The target is a bacterial multidrug transporter, possibly just one domain of it: MSEKTEKIVYISTNGGENPEKATLPFVLANAALAMDVEAVVALQGPAVTLAKGDCLKHVFAAGLPPLHELVESFLEQGGVLMVCVPCIKERQIDQADLIEGAVPMAAAKLTAEILSANATLVY

The starting binder is a nanobody, numbered sequentially along its chain: QVQLVESGGGLVQAGGSLRLSCAASGSNAIRQGAGWYRQAPGKQRELVAAIDSNDKIEYADSVKGRFTLSRDNAKNTVYLQMNSLKPEDTAVYYCNVGYRGRYWGQGTQVTVSS

This is the structural model for those sequences.
Amino acid sequence: MSEKTEKIVYISTNGGENPEKATLPFVLANAALAMDVEAVVALQGPAVTLAKGDCLKHVFAAGLPPLHELVESFLEQGGVLMVCVPCIKERQIDQADLIEGAVPMAAAKLTAEILSANATLVY
Amino acid sequence: QVQLVESGGGLVQAGGSLRLSCAASGSNAIRQGAGWYRQAPGKQRELVAAIDSNDKIEYADSVKGRFTLSRDNAKNTVYLQMNSLKPEDTAVYYCNVGYRGRYWGQGTQVTVSS
Repeated sequence: MSEKTEKIVYISTNGGENPEKATLPFVLANAALAMDVEAVVALQGPAVTLAKGDCLKHVFAAGLPPLHELVESFLEQGGVLMVCVPCIKERQIDQADLIEGAVPMAAAKLTAEILSANATLVY
Repeated sequence: QVQLVESGGGLVQAGGSLRLSCAASGSNAIRQGAGWYRQAPGKQRELVAAIDSNDKIEYADSVKGRFTLSRDNAKNTVYLQMNSLKPEDTAVYYCNVGYRGRYWGQGTQVTVSS
């Protein structure tokens, strides 16, 4: 029916040190997916630590659902989780230790995502 | 909701070529992972080729060198170029897309006559 699918890019720059800011992009991204809007969450800077191993399971913000549940739902609905490769290299995080479904990216890929999106939000 | 549209199957003589396409709509699910499986009558479904979110591609030994998997993220489509087809390649080919292979296509018949 619709020939144009809208897309929102959520840029996350906070890891587990700021549970609320780490969680909010996924709250909104899940809402977008439920409305048939494409959602990309791009992890940059400290936020890339969220994608390492089991780190998601330890992030809780008062009044919000657990982060790991939101991320699982996001991925199951076809959301795209992008992880900054230079950022994980700087933090000595092995690409093999990233959660399943993580898509590697750097500045050029992120720029292309932003240019093709209807909106971009930074957290 | 992710929906998959498969195309490109059909009847071809041995030694011929076909190109399968699987277009996804509703999300960027192909970017999470994409591939093709096949099932011949009376046999179990088997992997043919798959590409993961890191662009790492895996092929079944029986198709290496003859089949080429590619993914076009801009068109949200995955392709399987099948060259040097053999009667043994006859099967229903299923597109499989998304996180942990969540989405399956309806299947497209490929028949290779000798």

Every structure and outcome here was computed, and none was measured.

Round 1 made the edit Y99E in the binder's CDR3, and the variant seemed, by prediction, to bind less strongly than the running best, the starting design. An aromatic ring gave way to a negative charge. Neither version had a reliable pose, so contacts could not explain the drop.

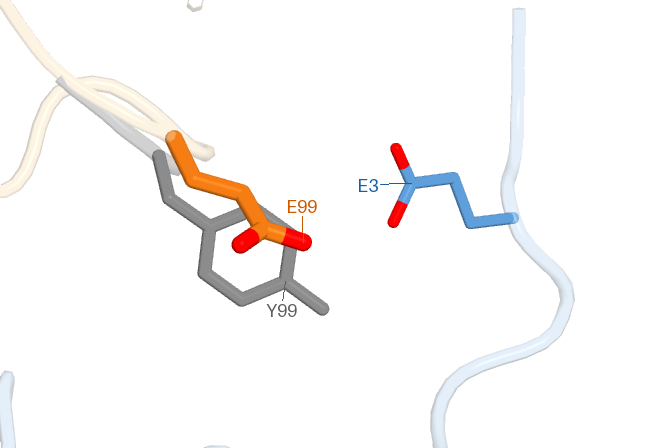
Y99E near target E3, with the old binder laid onto the new pose; the old side chain is gray, the new one orange and the target's residues blue. Only one of the repeated predictions is pictured each time, with dashes for its possible hydrogen bonds; some don't hold up in repeat predictions, and the text doesn't count them.

Round 2 tried Y99T, likely a poorer binder than the running best. Threonine is small and uncharged, so the losses at this position may have had more to do with removing the ring than with charge. The pose remained uncertain.

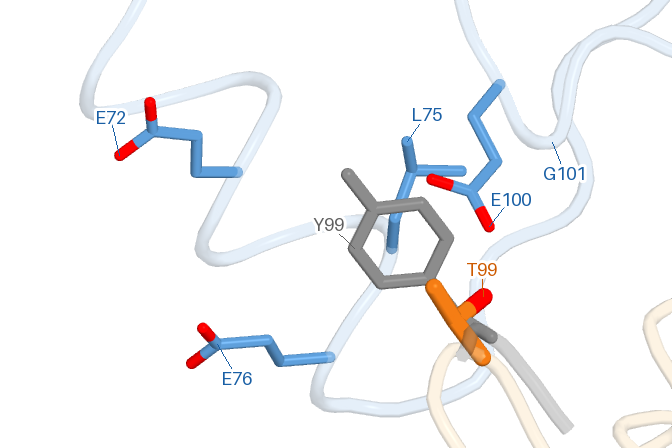
Y99T with target E72, L75, E76, E100 and G101.

In round 3, R31Y in CDR1 together with Y99N reduced predicted engagement of the target. With no dependable pose and both edits made at once, neither could be singled out.

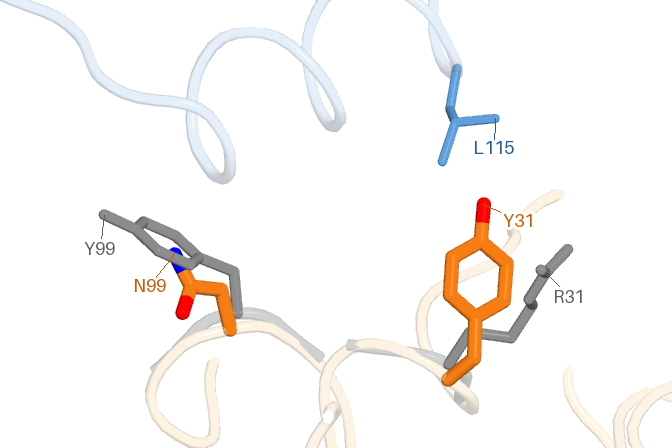
R31Y and Y99N with target L115, the old binder laid onto the new pose.

In round 4, the binder with S53T in CDR2 was predicted to roughly match the running best. It did settle into a pose, with T53 resting against target G101, A102 and V103 and hydrogen bonding to the A102 backbone. That brought no clear gain, and serine stayed.

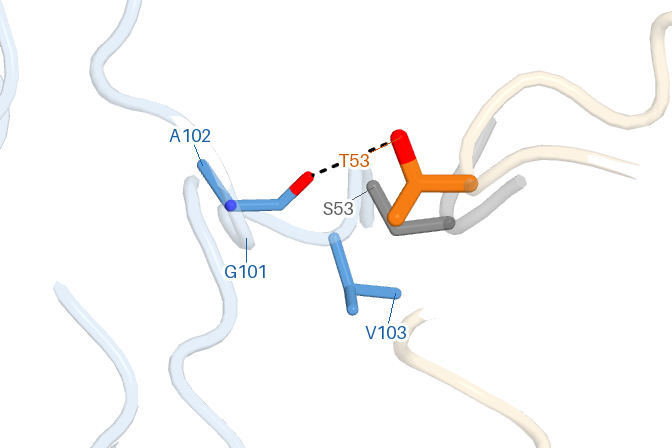
S53T with target G101, A102 and V103.

What Y103F did to predicted binding in round 5 was weaken it. This CDR3 edit removed only a hydroxyl, hinting that the polar group mattered, but there was no trustworthy pose to check.

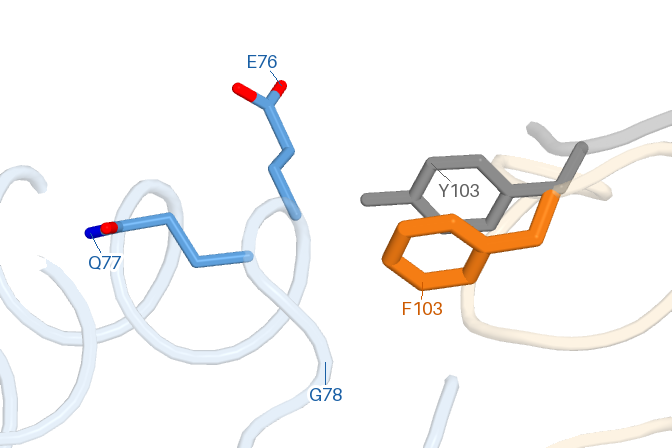
Y103F with target E76, Q77 and G78.

Round 6 made R31L, and the modelled variant appeared to bind far more strongly than the running best. The previously unsettled binder now had a pose, with L31 just grazing target V80, M82, V103 and K109. Such light contact hardly explained so large a gain. Perhaps the greater benefit was removing a long, charged arginine from a mostly hydrophobic patch with a lysine beside it. R31L was carried forward.

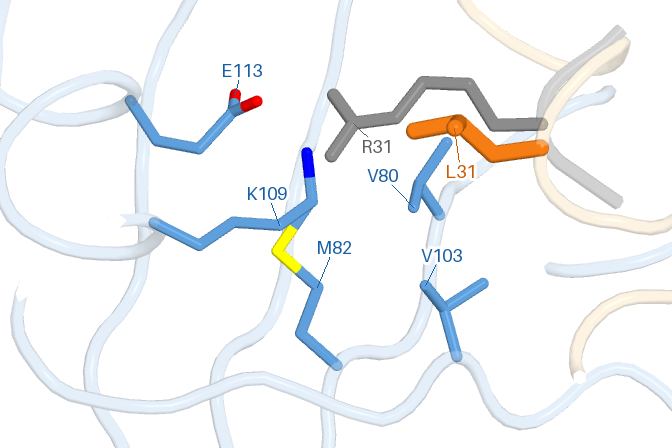
R31L with target V80, M82, V103, K109 and E113.

Round 7 tried R100M in CDR3, likely a far poorer binder than the running best. The binder's R100 had formed salt bridges with target E72 and E100. Methionine is long but uncharged, and with it the pose became unreliable, suggesting that the charge helped anchor the loop.

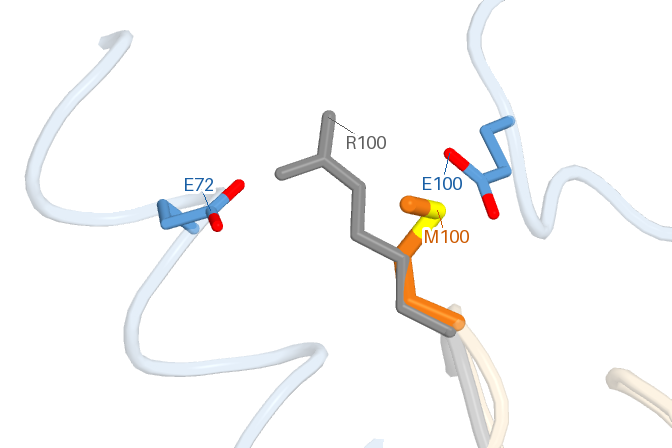
R100M with target E72 and E100, the variant laid onto the earlier design's pose.

In round 8, S53E sharply reduced predicted engagement. S53 had nestled against target G101 and V103 and hydrogen bonded to the backbone of A102. The glutamate variant had no dependable pose, probably because a longer, charged side chain fitted badly so close to the target's main chain.

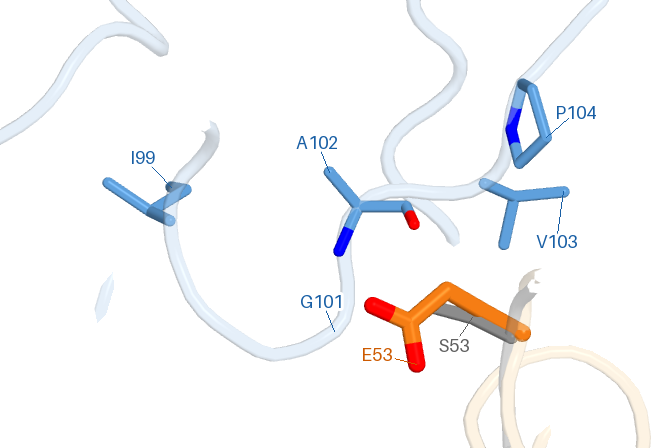
S53E with target I99, G101, A102, V103 and P104, the variant laid onto the earlier design's pose.

In round 9, the binder with N54L in CDR2 was predicted to outbind the running best. N54 had hydrogen bonded to target Q95, whereas leucine lay against both Q95 and P104. An exposed hydrogen bond competes with water, so covering the nonpolar proline ring was plausibly the better bargain. N54L was kept.

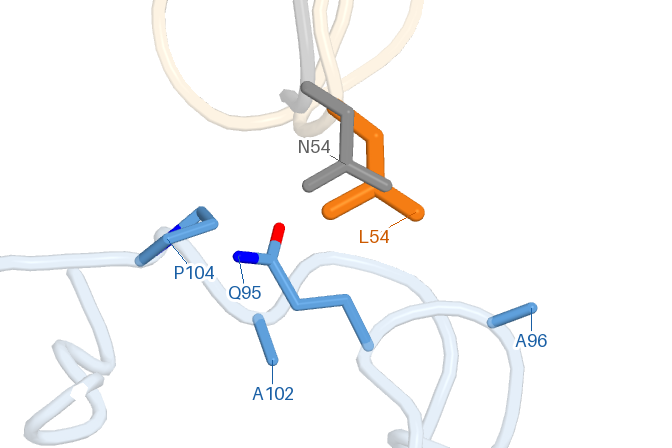
N54L with target Q95, A96, A102 and P104.

What R100T did to predicted binding in round 10 was weaken it greatly. Short, neutral threonine could not replace the salt bridges to target E72 and E100, and the pose dissolved into uncertainty, as it had with methionine.

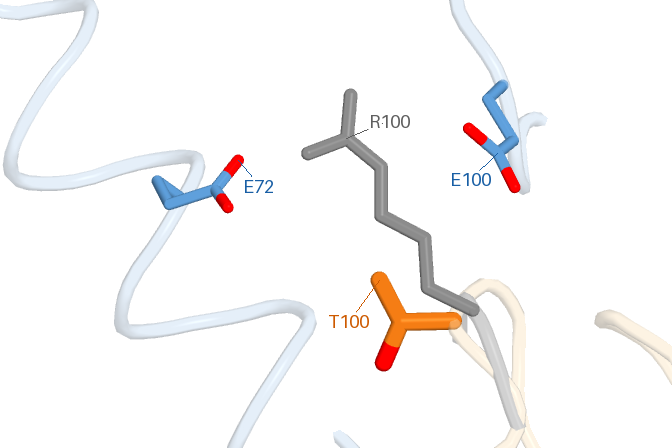
R100T with target E72 and E100, the variant laid onto the earlier design's pose.

Round 11 made N28R in CDR1, which seemed in the model to bind more strongly than the running best. Asparagine had only brushed target V80 and E113, while arginine reached salt bridges with E38 and E113. These apparently outweighed the nearby positive charge of target K7 and some losses elsewhere, including hydrogen bonds from binder S27 and Y103 to the target's G78 backbone. N28R joined the running best.

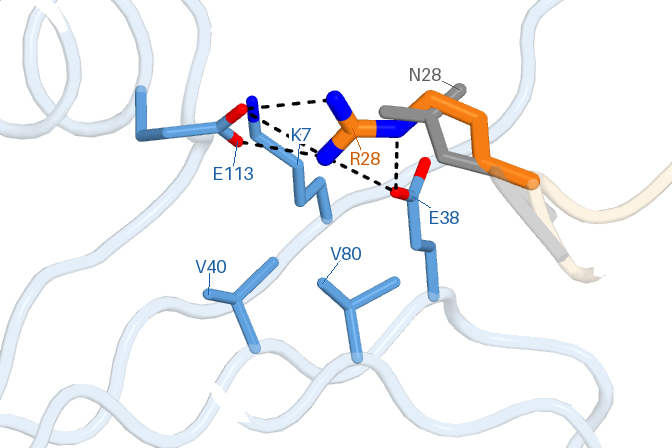
N28R with target K7, E38, V40, V80 and E113.

Round 12 paired R28T with Q32N in CDR1, likely a far poorer binder than the running best. T28 gave up the salt bridges, leaving a hydrogen bond from its backbone to target E38. The shorter N32 still bonded to the target's G79 backbone but lost glutamine's bond to the L75 backbone and its packing against G78. Either edit, or both, could have caused the fall.

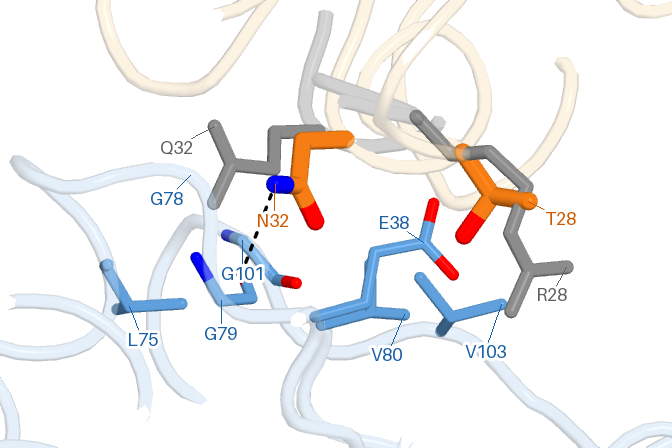
R28T and Q32N with target E38, L75, G78, G79, V80, G101 and V103.

In round 13, Y99W with R100K left predicted engagement comparable to the running best. W99 covered the same target residues as tyrosine (E72, L75, E76 and E100), swapping a hydrogen bond to E72 for one to the E100 backbone. K100 lost the salt bridges and bonded to target E100 through its own backbone. Those bridges were thus dispensable in this pairing, perhaps because lysine kept a positive charge near the acids or because tryptophan compensated. Neither edit was kept.

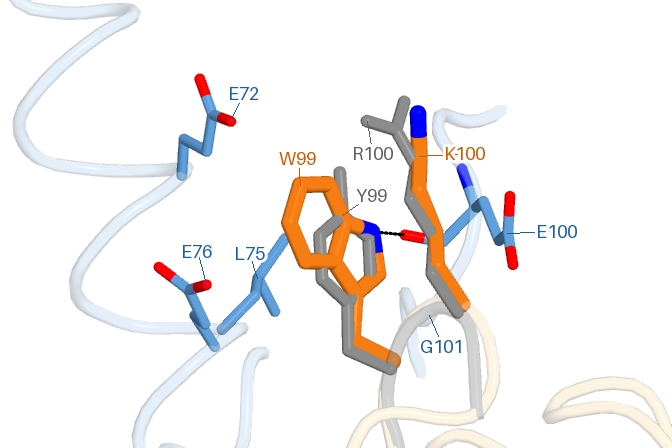
Y99W and R100K with target E72, L75, E76, E100 and G101.

In round 14, the binder with R28Y and Y103S was predicted to underperform the running best by a wide margin. Y28 traded the salt bridges for hydrogen bonds to target K7 and E113 and packing against V40, V80 and E113. S103 made no lasting contact, where tyrosine had bonded to the target's E76 backbone. The pose shifted, and binder L31 and Q32 lost part of their hold. The blame could not be divided between the edits.

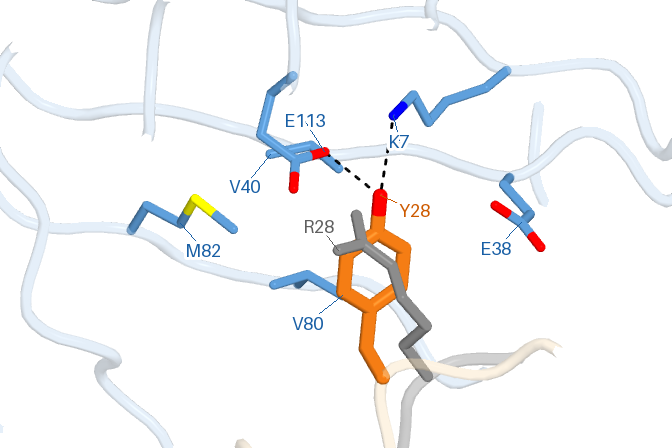
R28Y with target K7, E38, V40, V80, M82 and E113.

What R28K did to predicted binding in round 15 was weaken it severely. Lysine kept the salt bridge to target E113 and the awkward closeness to K7, but missed E38. Binder L31 also slid from target V80 to V103, and Q32 let go of L75 and G78. Charge alone was evidently not enough: arginine's longer reach and broad tip probably let it span the glutamates and hold CDR1 in place.

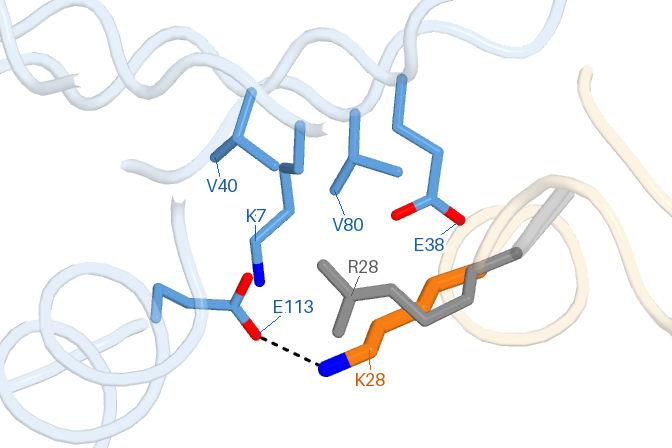
R28K with target K7, E38, V40, V80 and E113.

Round 16 made G101S in the binder's CDR3, and the variant was expected to bind about as strongly as the running best. Neither residue touched the target consistently, which fitted the lack of effect. Glycine stayed.

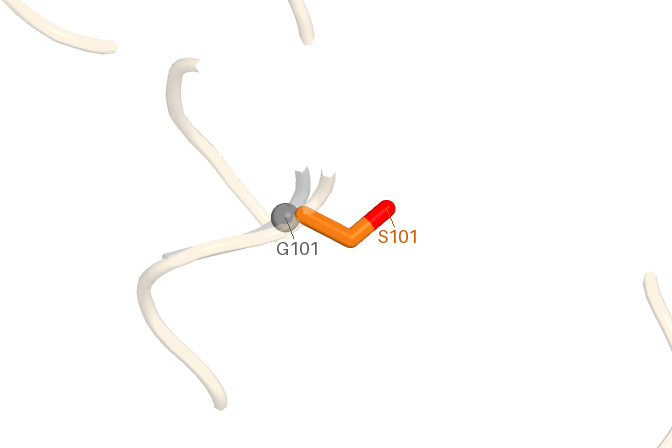
G101S, with no target residue close enough to be drawn.

Round 17 combined E58N in CDR2 with Y103W, likely a better binder than the running best. W103 exchanged tyrosine's hydrogen bond to the target's E76 backbone for packing against Q77 and G78, where glycine leaves room for a broad ring. Position 58 made no steady contact before or after, though shedding a negative charge might have helped against this acidic surface. Neither edit was tested alone, and both were carried forward.

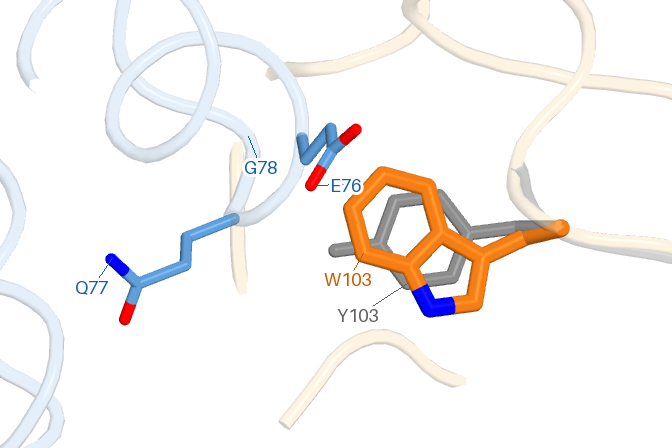
Y103W with target E76, Q77 and G78.

In round 18, S53V reduced predicted engagement. Valine still touched target V103, but lost the contact with G101 and the hydrogen bond to the A102 backbone. Farther away, binder R28 lost its salt bridge to target E38, and L31 and Q32 loosened. Similarly shaped threonine had been tolerated in the starting design, so the missing hydroxyl was the likely cause. Serine stayed.

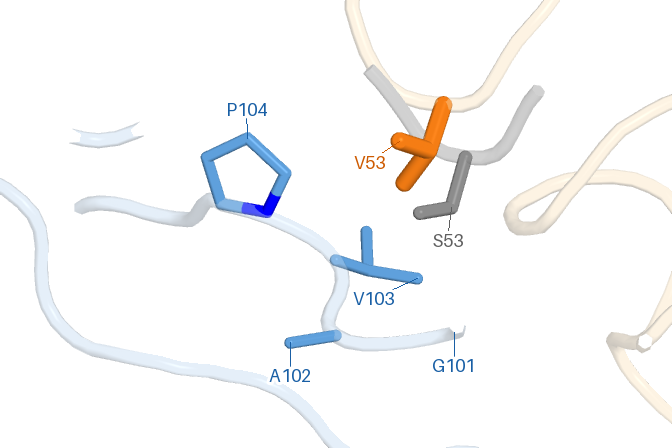
S53V with target G101, A102, V103 and P104.

The best design overall came from round 17 and carried N28R, R31L, N54L, E58N and Y103W. It had a confidently modelled interface and was predicted to bind far better than the start.

Its sequence: QVQLVESGGGLVQAGGSLRLSCAASGSRAILQGAGWYRQAPGKQRELVAAIDSLDKINYADSVKGRFTLSRDNAKNTVYLQMNSLKPEDTAVYYCNVGYRGRWWGQGTQVTVSS

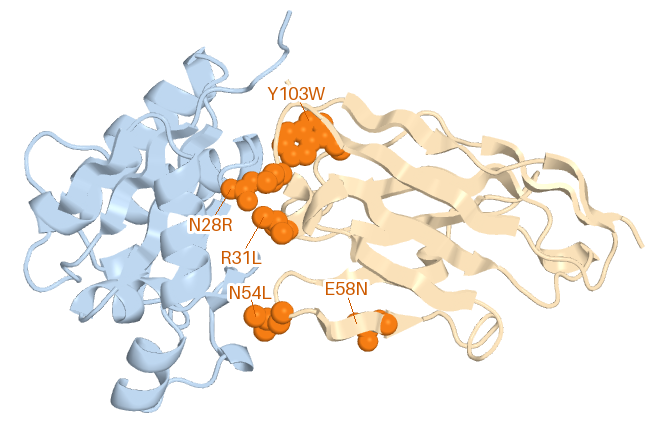
The final complex, with the target pale blue, the binder pale orange and the side chains that differ from the start as orange spheres.

Against this target, the predictions favor positive charges beside its acidic patches, with nonpolar packing and backbone hydrogen bonds in between. In the binder's CDR1, they favor arginine at 28 to reach target E38 and E113, leucine at 31 against V80, and glutamine at 32 to meet the backbone of L75 and G79. In CDR2, they favor a small hydroxyl side chain at 53 for the target's A102 backbone and leucine at 54 against Q95 and P104. In CDR3, they favor an aromatic ring at 99 along target E72, L75 and E76, and a positive charge at 100 near E72 and E100. Tryptophan at 103 suited target Q77 and G78, though its gain was seen only alongside E58N.

The predictions argue against arginine at binder position 31, lysine in place of arginine at 28, glutamate or valine at 53, small or acidic residues at 99, and neutral ones at 100. Even a conservative swap could be costly when it disturbed the neighboring contacts.